The target is a universal stress protein from Ornithinimicrobium, and the sequence used here may be just one domain of it. The site is an exposed strand, together with the helices and loops around it.

Target sequence: MPRTPVVLLAHVPHRSAAAAFEAAVRQAAFRRARLVIINATKGESLDDPQFAPYDQLRDLVERAREAGVAAEAEQPVGPEIETMILNRARTLPVEIIVLGTRRRSTVGKLFLGSTAQRVLMEAECEVLLVKGRSKGKSSRPTSSIRAGTASRGTL

The starting binder is a 68-residue minibinder: MNPDVEEYTFYPLKENGEKIAILMIDEDGDAVLTIFLGDKEYEQEGKYDRKKARELGYKKAKEFLAKQ

Predicted starting complex, target first:
């Protein structure tokens, strides 16, 4: 039986989160896919800055459904966020992973956090990187994709 | 469309199960093709038709690698 395609949104509650969500809903509608929202965190602590409150995840699911997109959310906890995202993309029929970034673009450069860089290097499907609120300048991507060098945190 | 949002699409390009390149492309079709050869990375910039981007990226990566 063919499986419904999936758009996988790697949600982190930061300034690009809203733009990334909107892009993920658009992708799911275009592909006639369902949306899976994954908020992966390293610890059990509610003080983890990557942790999204339950009500936030519920609101995102409701908003996707109001837009006509079947949606669900997951909040796994583990030592390696990138591994959890990549494993989920392997176990579901994911066509595209959507990531937000909070890193500042500078003249013609896109700075990636370590989570984004590893996902980009290891993903077997398309990845959409979304940056919200630019100062009216578009950034041309010129950053190295090679893992493990000069990368910065995603938060 | 929100003019304050930037989007970049990344396509892994494979041959025989092995990733030979990653194509990064923005909304305007401005692209960076990163080609892998052993431990080295090579980049080519270009402007791609988004509808044919994966096909062109794959073709360009293979052309580059054939010359090495």
């Amino acid at each position: 039986m063919p499986r419904t395609p999936v758009v996988l949104l790697a949600h982190v509650p930061h300034r690009s989160a809203a733009a990334a969500f909107e892009a993920a809903v658009r992708q799911a509608a275009f592909r006639r896919a369902r949306l899976v929202i994954i908020n992966a965190t390293k610890g059990e602590s509610l003080d983890d800055p990557q942790f999204a409150p339950y009500d936030q995840l519920r609101d995102l699911v409701e908003r996707a459904r109001e837009a006509g997109v079947a949606a669900e959310a997951e909040q796994p906890v583990g030592p390696e966020i990138e591994t959890m995202i990549l494993n989920r993309a392997r176990t579901l029929p994911v066509e595209i992973i959507v990531l937000g970034t909070r890193r500042r673009s500078t003249v013609g450069k896109l700075f990636l956090g370590s989570t984004a860089q590893r996902v980009l290097m290891e993903a077997e499907c398309e990845v959409l990187l979304v940056k919200g609120r630019s100062k009216g300048k578009s950034s041309r991507p010129t950053s190295s994709i090679r893992a493990g060098t000069a990368s910065r945190g995603t938060l | 469309m929100n003019p304050d949002v930037e989007e970049y699409t990344f396509y892994p390009l494979k041959e025989n199960g092995e990733k030979i390149a990653i194509l990064m492309i923005d909304e305007d079709g401005d692209a960076v093709l990163t080609i892998f050869l052993g431990d080295k990375e090579y980049e080519q910039e270009g402007k791609y038709d988004r509808k044919k981007a994966r096909e062109l990226g794959y073709k360009k990566a293979k052309e580059f690698l054939a010359k090495q």

All the structures and outcomes that follow are computed, and none has been measured in the lab. At the start, the binder's first strand pairs with the target's strand, with binder Glu6, Tyr8 and Phe10 making backbone hydrogen bonds to target Lys131, Leu129 and Val127, respectively. Every replacement is in the binder, and each mutant is built from the running best and compared with it.

The first mutant combines phenylalanine 10 to tyrosine, isoleucine 22 to alanine and lysine 40 to glutamine, and it comes out behind in the prediction. Tyr10 keeps the backbone bond but loses side-chain contact with target Leu129 and Ile145. Ala22 no longer reaches target Met121 or Ile145, binder Phe36 also leaves that methionine, and the binder moves. Position 40 stays off the interface. Thinner hydrophobic packing is a plausible cause.

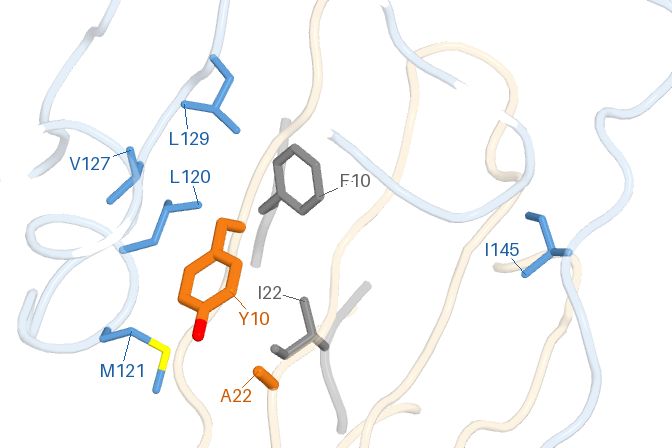
Phenylalanine 10 to tyrosine and isoleucine 22 to alanine near target Leu120, Met121 and Leu129, with old side chains gray, new ones orange and target residues blue. Here and below, any dashes link polar atoms that lie close in one sampled model; only those that persist from model to model count as bonds in the text.

With tyrosine 11 to valine alone, the mutant comes out ahead and becomes the running best. Both side chains rest against target Glu126, but binder Arg54 now forms a salt bridge with that glutamate. Valine suits a strand, and its smaller size may give the arginine room to approach.

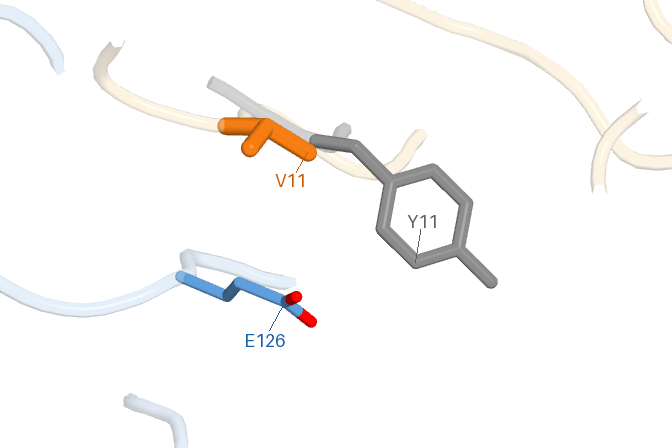
Tyrosine 11 to valine beside target Glu126.

Next come tyrosine 8 to methionine, methionine 24 to alanine and glutamate 41 to lysine. The prediction puts this mutant ahead, so all three are carried forward. The binder settles differently: position 8 keeps its backbone bond, but its side chain trades target Pro141 for Thr106 and Val107. Ala24 now grazes that valine and binder Asp26 lies against it, while position 41 remains uninvolved. A flexible methionine with a small neighbor may accommodate this target loop better, though neither replacement is tested alone.

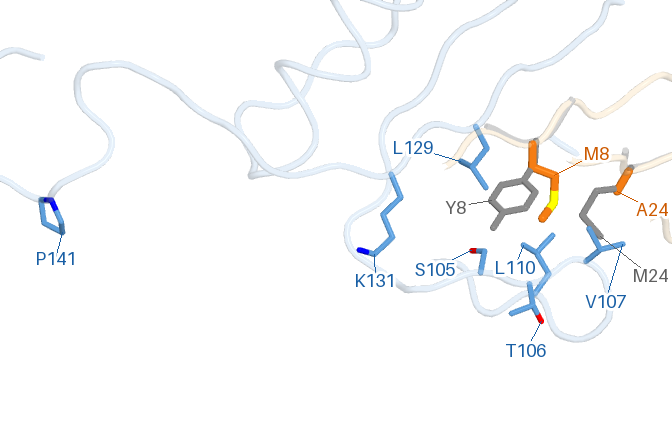
Tyrosine 8 to methionine and methionine 24 to alanine, with target Thr106, Val107, Leu129 and Pro141.

Valine 5 to arginine, alanine 24 to asparagine and valine 32 to glutamate together come out behind. Arg5 adds a backbone hydrogen bond to target Lys131, but the binder repositions, and its residues 8, 24, 26 and 32 all lose touch with target Val107. Polar groups probably make poor partners for that greasy side chain.

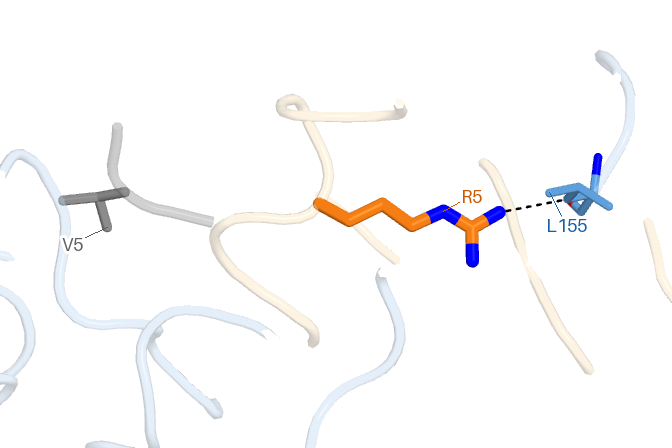
Valine 5 to arginine with target Leu155, the old binder overlaid on the new pose.

The mutant carrying asparagine 2 to alanine, lysine 14 to arginine and phenylalanine 36 to glutamate falls behind in the prediction. Position 2 is off the interface either way, and Arg14 only brushes target Ala123 and Glu124. Glu36 gives up the ring's light contact with target Met121. These small differences don't clearly explain the result.

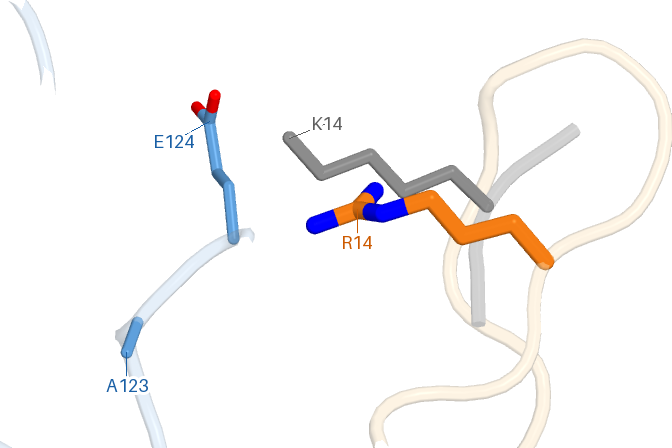
Lysine 14 to arginine near target Ala123 and Glu124.

Proline 3 to glutamate comes out about level, and the running best stays. Glu3 gains contact with target Arg133 where proline had none, while binder Asp26 loses target Val107. The two effects may cancel, or both may be minor.

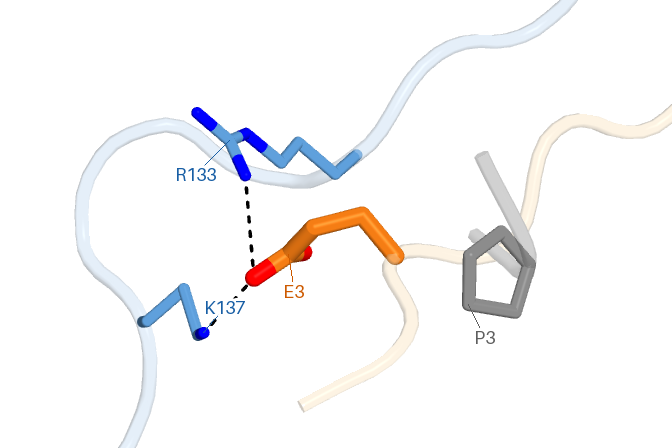
Proline 3 to glutamate near target Arg133 and Lys137, with the old binder superimposed on the new pose.

Changing methionine 8 to isoleucine, lysine 19 to phenylalanine and aspartate 30 to methionine leaves the mutant behind. Ile8 holds the backbone pairing but misses target Thr106 and Val107, and Met30 loses a faint contact with that valine. Phe19 cannot donate lysine's hydrogen bond to the backbone of target Met121 and merely skims the area. A new salt bridge from binder Lys14 to target Glu124 apparently does not compensate.

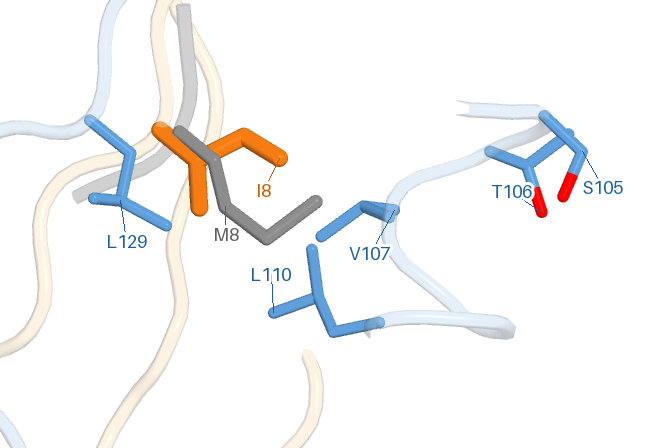
Methionine 8 to isoleucine, with target Thr106, Val107 and Leu129.

A single replacement, proline 12 to leucine, comes out far behind in the prediction. Proline sits against target Glu124 and Cys125, whereas leucine only grazes Ala123. The compact ring probably fits the turn leading into the target's strand, and it may also hold the binder's backbone in a useful shape.

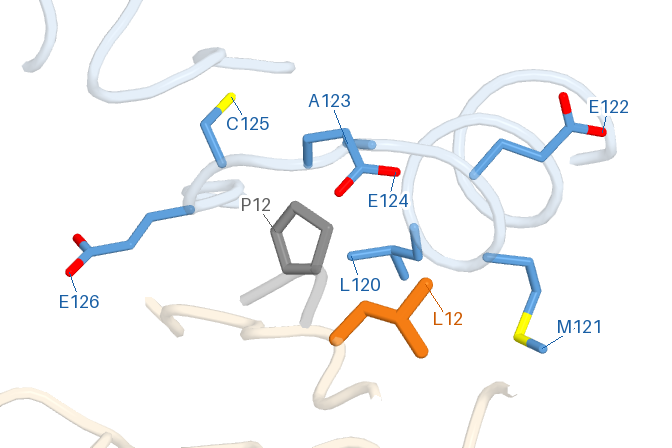
Proline 12 to leucine beside target Ala123, Glu124 and Cys125.

Glutamate 6 to arginine, phenylalanine 10 to tyrosine and valine 32 to alanine leave things roughly level and are not kept. Both backbone bonds survive, Ala32 still meets target Val107, and binder Asp4 gains target Arg133. Tyr10 loses target Leu110 but retains Leu120 and Leu129. Tyrosine is tolerated in this setting, so it may not be what hurt the first mutant.

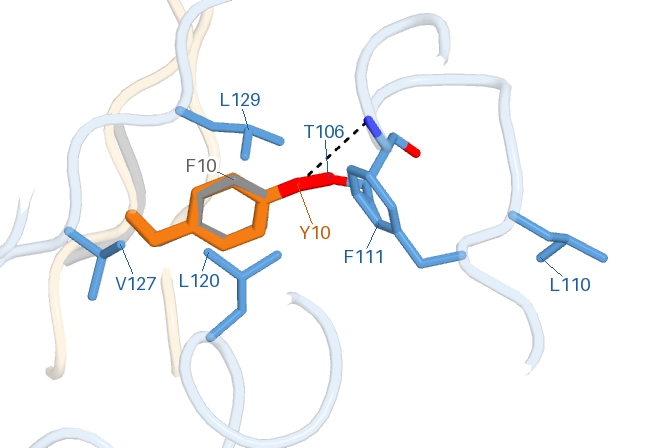
Phenylalanine 10 to tyrosine among target Leu110, Leu120, Val127 and Leu129.

For glutamate 45 to alanine, the prediction is essentially unchanged, and the running best stands. This position on the binder's fourth strand has no lasting contact with the target in either form.

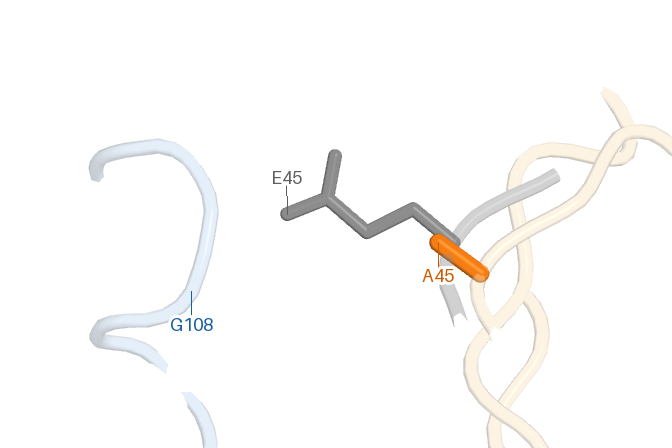
Glutamate 45 to alanine, shown with target Gly108.

The next mutant takes methionine 8 to tyrosine, valine 11 to phenylalanine and alanine 24 to methionine, and it comes out behind. Phe11 still touches target Glu126, but the binder shifts, positions 8 and 24 let go of target Val107, and binder Phe10 loses target Leu110. Binder Asp4 and Glu6 gain contacts with target Arg133 and Lys131, respectively. Restoring the starting residues at 8 and 24 seems to undo the fit against the loop, though Phe11 may share the blame.

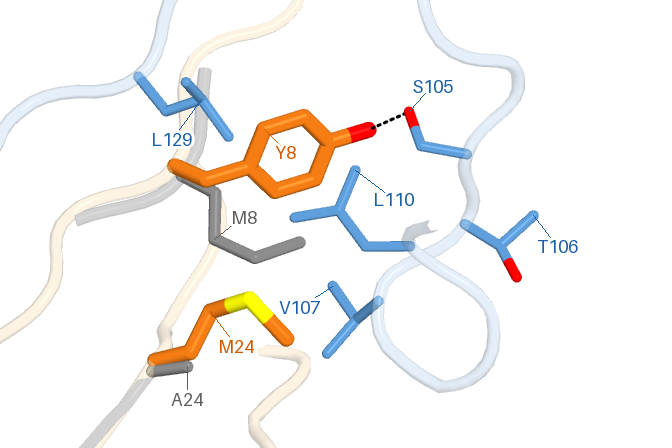
Methionine 8 to tyrosine and alanine 24 to methionine near target Thr106, Val107 and Leu110.

Glutamate 6 to aspartate, proline 12 to tyrosine, alanine 31 to leucine and arginine 54 to leucine put the mutant far behind. It cannot be placed reliably on the target, so there are no new contacts to read. Losing the proline is a likely cause, given the leucine result, but the arginine that bridged to target Glu126 is gone too.

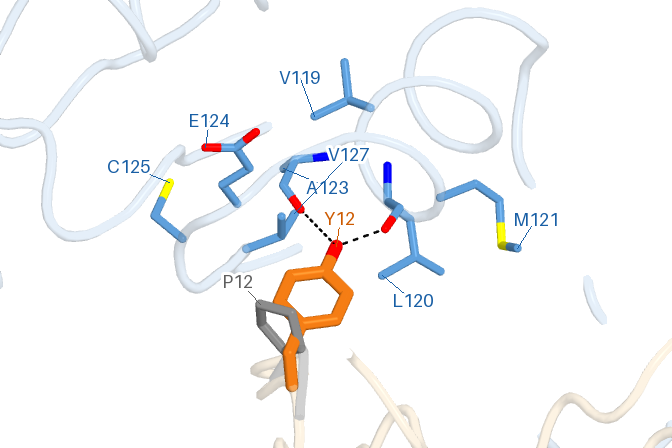
Proline 12 to tyrosine, with target Ala123, Glu124 and Cys125.

With valine 11 to glycine, lysine 14 to glutamine and alanine 31 to serine, the mutant comes out far behind in the prediction. Gly11 hardly reaches target Glu126, while positions 14 and 31 keep their slight contacts with target Glu124 and Val107. Binder Asp26 loses that valine, and binder Asp4 gains a backbone bond to target Arg133. Such modest changes don't account for the drop, but glycine may loosen the pairing strand.

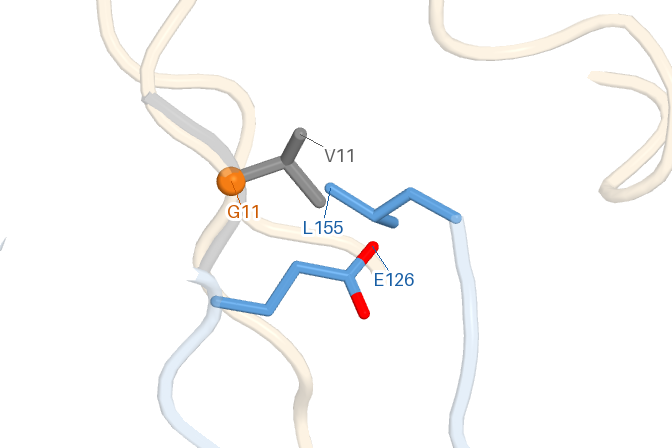
Valine 11 to glycine with target Glu126 and Leu155, the old binder laid over the new pose.

Proline 12 to lysine, on its own, lands far behind. Lysine donates a hydrogen bond to the backbone of target Ala123, and binder Asp4 picks up target Arg133, but the close fit against target Glu124 and Cys125 disappears. Since a greasy and a charged replacement both fare badly, proline's shape is probably what matters.

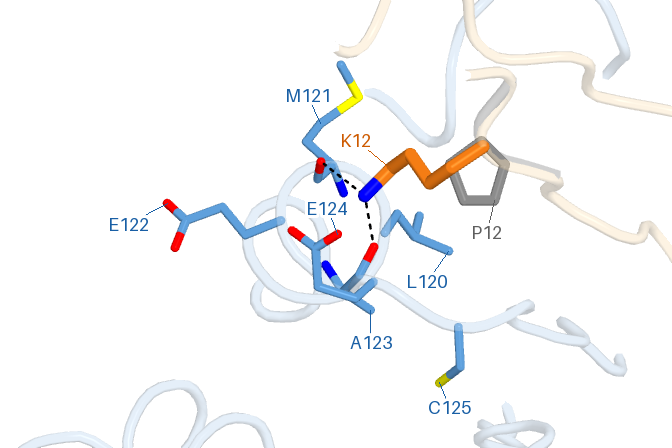
Proline 12 to lysine near target Ala123, Glu124 and Cys125, with the old binder overlaid on the new pose.

Glutamate 7 to methionine, lysine 14 to tyrosine, glutamate 15 to aspartate and aspartate 28 to lysine come out ahead in the prediction, and all four join the running best. Met7 forfeits a salt bridge with target Arg26 but stays against target Leu128 and Val130, which should suit a nonpolar chain. Tyr14 lightly touches target Ala123 and Glu124, and positions 15 and 28 remain off the interface. Binder Lys19 adds a hydrogen bond to the backbone of target Ala123. No one replacement can be credited.

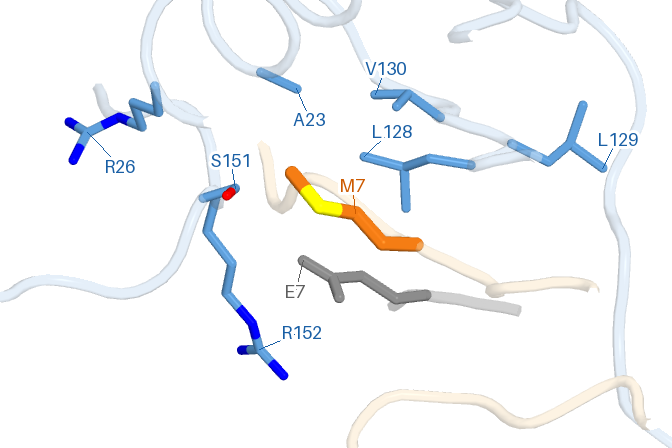
Glutamate 7 to methionine, with target Arg26, Leu128 and Val130.

Valine 11 to arginine comes out about even and is not adopted. Arg11 keeps the contact with target Glu126 and adds a salt bridge to it, while binder Lys19 loses its bond to target Ala123. The extra charge pair brings no clear net benefit.

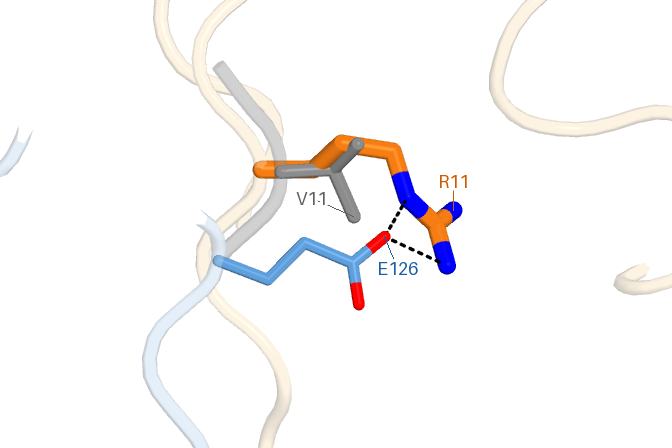
Valine 11 to arginine beside target Glu126.

The prediction places the combination of proline 3 to histidine, proline 12 to tyrosine and lysine 19 to alanine far behind, with no dependable binding arrangement. Pro3 had only brushed target Arg133. The likelier losses are Pro12's fit against target Cys125 and Lys19's bonds to the backbone of target Met121 and Ala123.

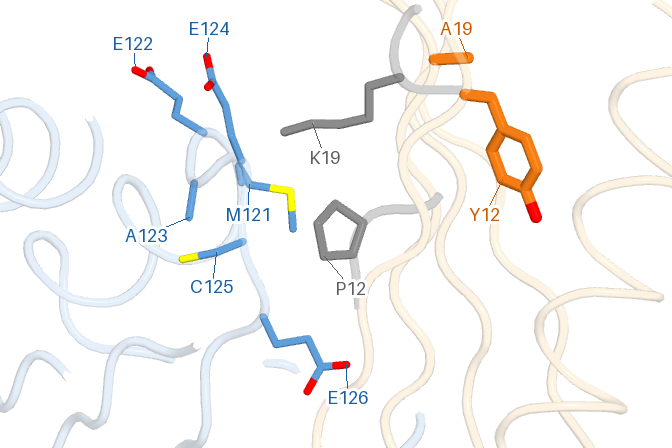
Proline 12 to tyrosine and lysine 19 to alanine near target Met121, Ala123 and Cys125, with the mutant laid onto the earlier design's pose.

Lysine 19 to glycine alone comes out far behind, and again the binder's position is uncertain. Lysine's amine had reached the backbone of target Met121 and Ala123, at the end of a helix where free carbonyls welcome a positive donor. Glycine removes that interaction and may also weaken the binder's second strand. The setbacks in the mutants carrying phenylalanine or alanine here are consistent with a need for the donor.

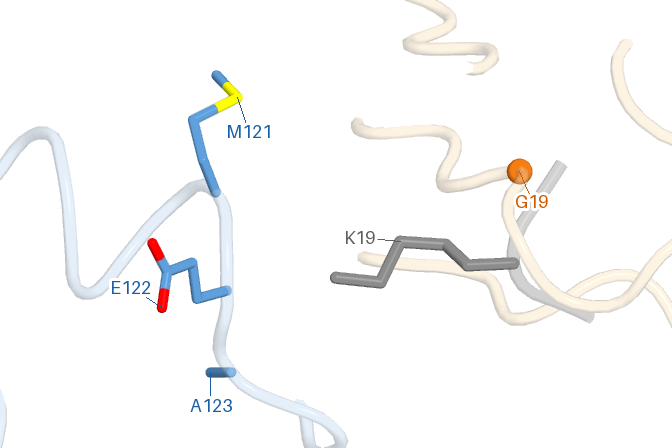
Lysine 19 to glycine near target Met121, Glu122 and Ala123, with the mutant superimposed on the earlier design's pose.

Isoleucine 22 to threonine comes out behind in the prediction. Isoleucine lies snugly against target Met121, while the smaller, more polar threonine only skims target Leu120 and Met121, although binder Pro12 gains contact with target Glu126. Together with the earlier alanine mutant, this suggests that position 22 needs hydrophobic bulk.

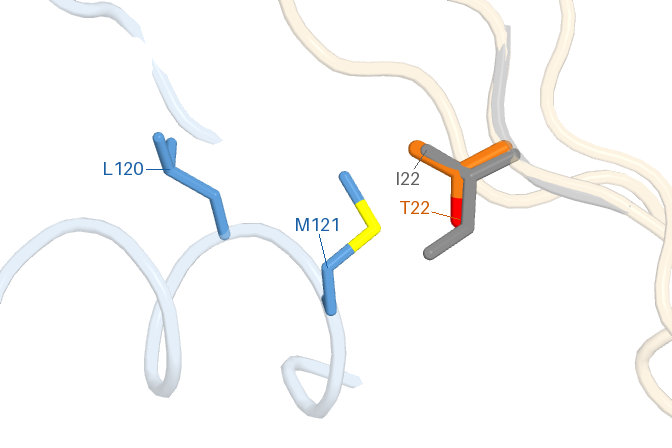
Isoleucine 22 to threonine beside target Leu120 and Met121.

The best design overall is the mutant that introduced Met7, Tyr14, Asp15 and Lys28, and it also carries Met8, Val11, Ala24 and Lys41 from earlier. It comes out far ahead of the start, with a confidently predicted interface.

Final sequence: MNPDVEMMTFVPLYDNGEKIAILAIDEKGDAVLTIFLGDKKYEQEGKYDRKKARELGYKKAKEFLAKQ

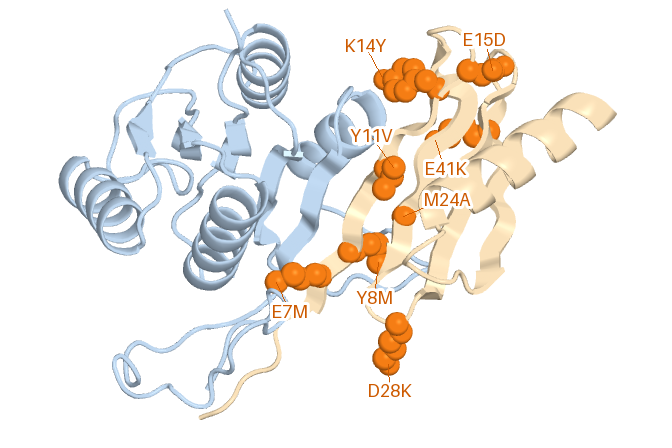
The whole final complex, with the target pale blue, the binder pale orange and the side chains that differ from the start as orange spheres.

For this target, the predictions favor a binder strand paired through positions 6, 8 and 10 with target Lys131, Leu129 and Val127, and flanked by nonpolar side chains. In the binder, Met7 covers target Leu128 and Val130, the ring at 10 meets target Leu120 and Leu129, and Ile22 supplies bulk against target Met121. Methionine at 8, with small nonpolar residues at 24 and 32, suits the target loop around Val107. Valine or arginine serves at 11, next to target Glu126, which also pairs with binder Arg54. The clearest preferences are proline at 12, against target Cys125, and lysine at 19, bonding to the backbone of target Met121 and Ala123.

The predictions argue against replacing either of those two residues or shrinking position 22. With less certainty, because these replacements come in groups, they also disfavor glycine or an aromatic ring at 11, tyrosine or isoleucine at 8, and larger or polar side chains at 24 and 32. An added salt bridge or hydrogen bond does not by itself improve the predicted binding, particularly when close packing is lost along the way.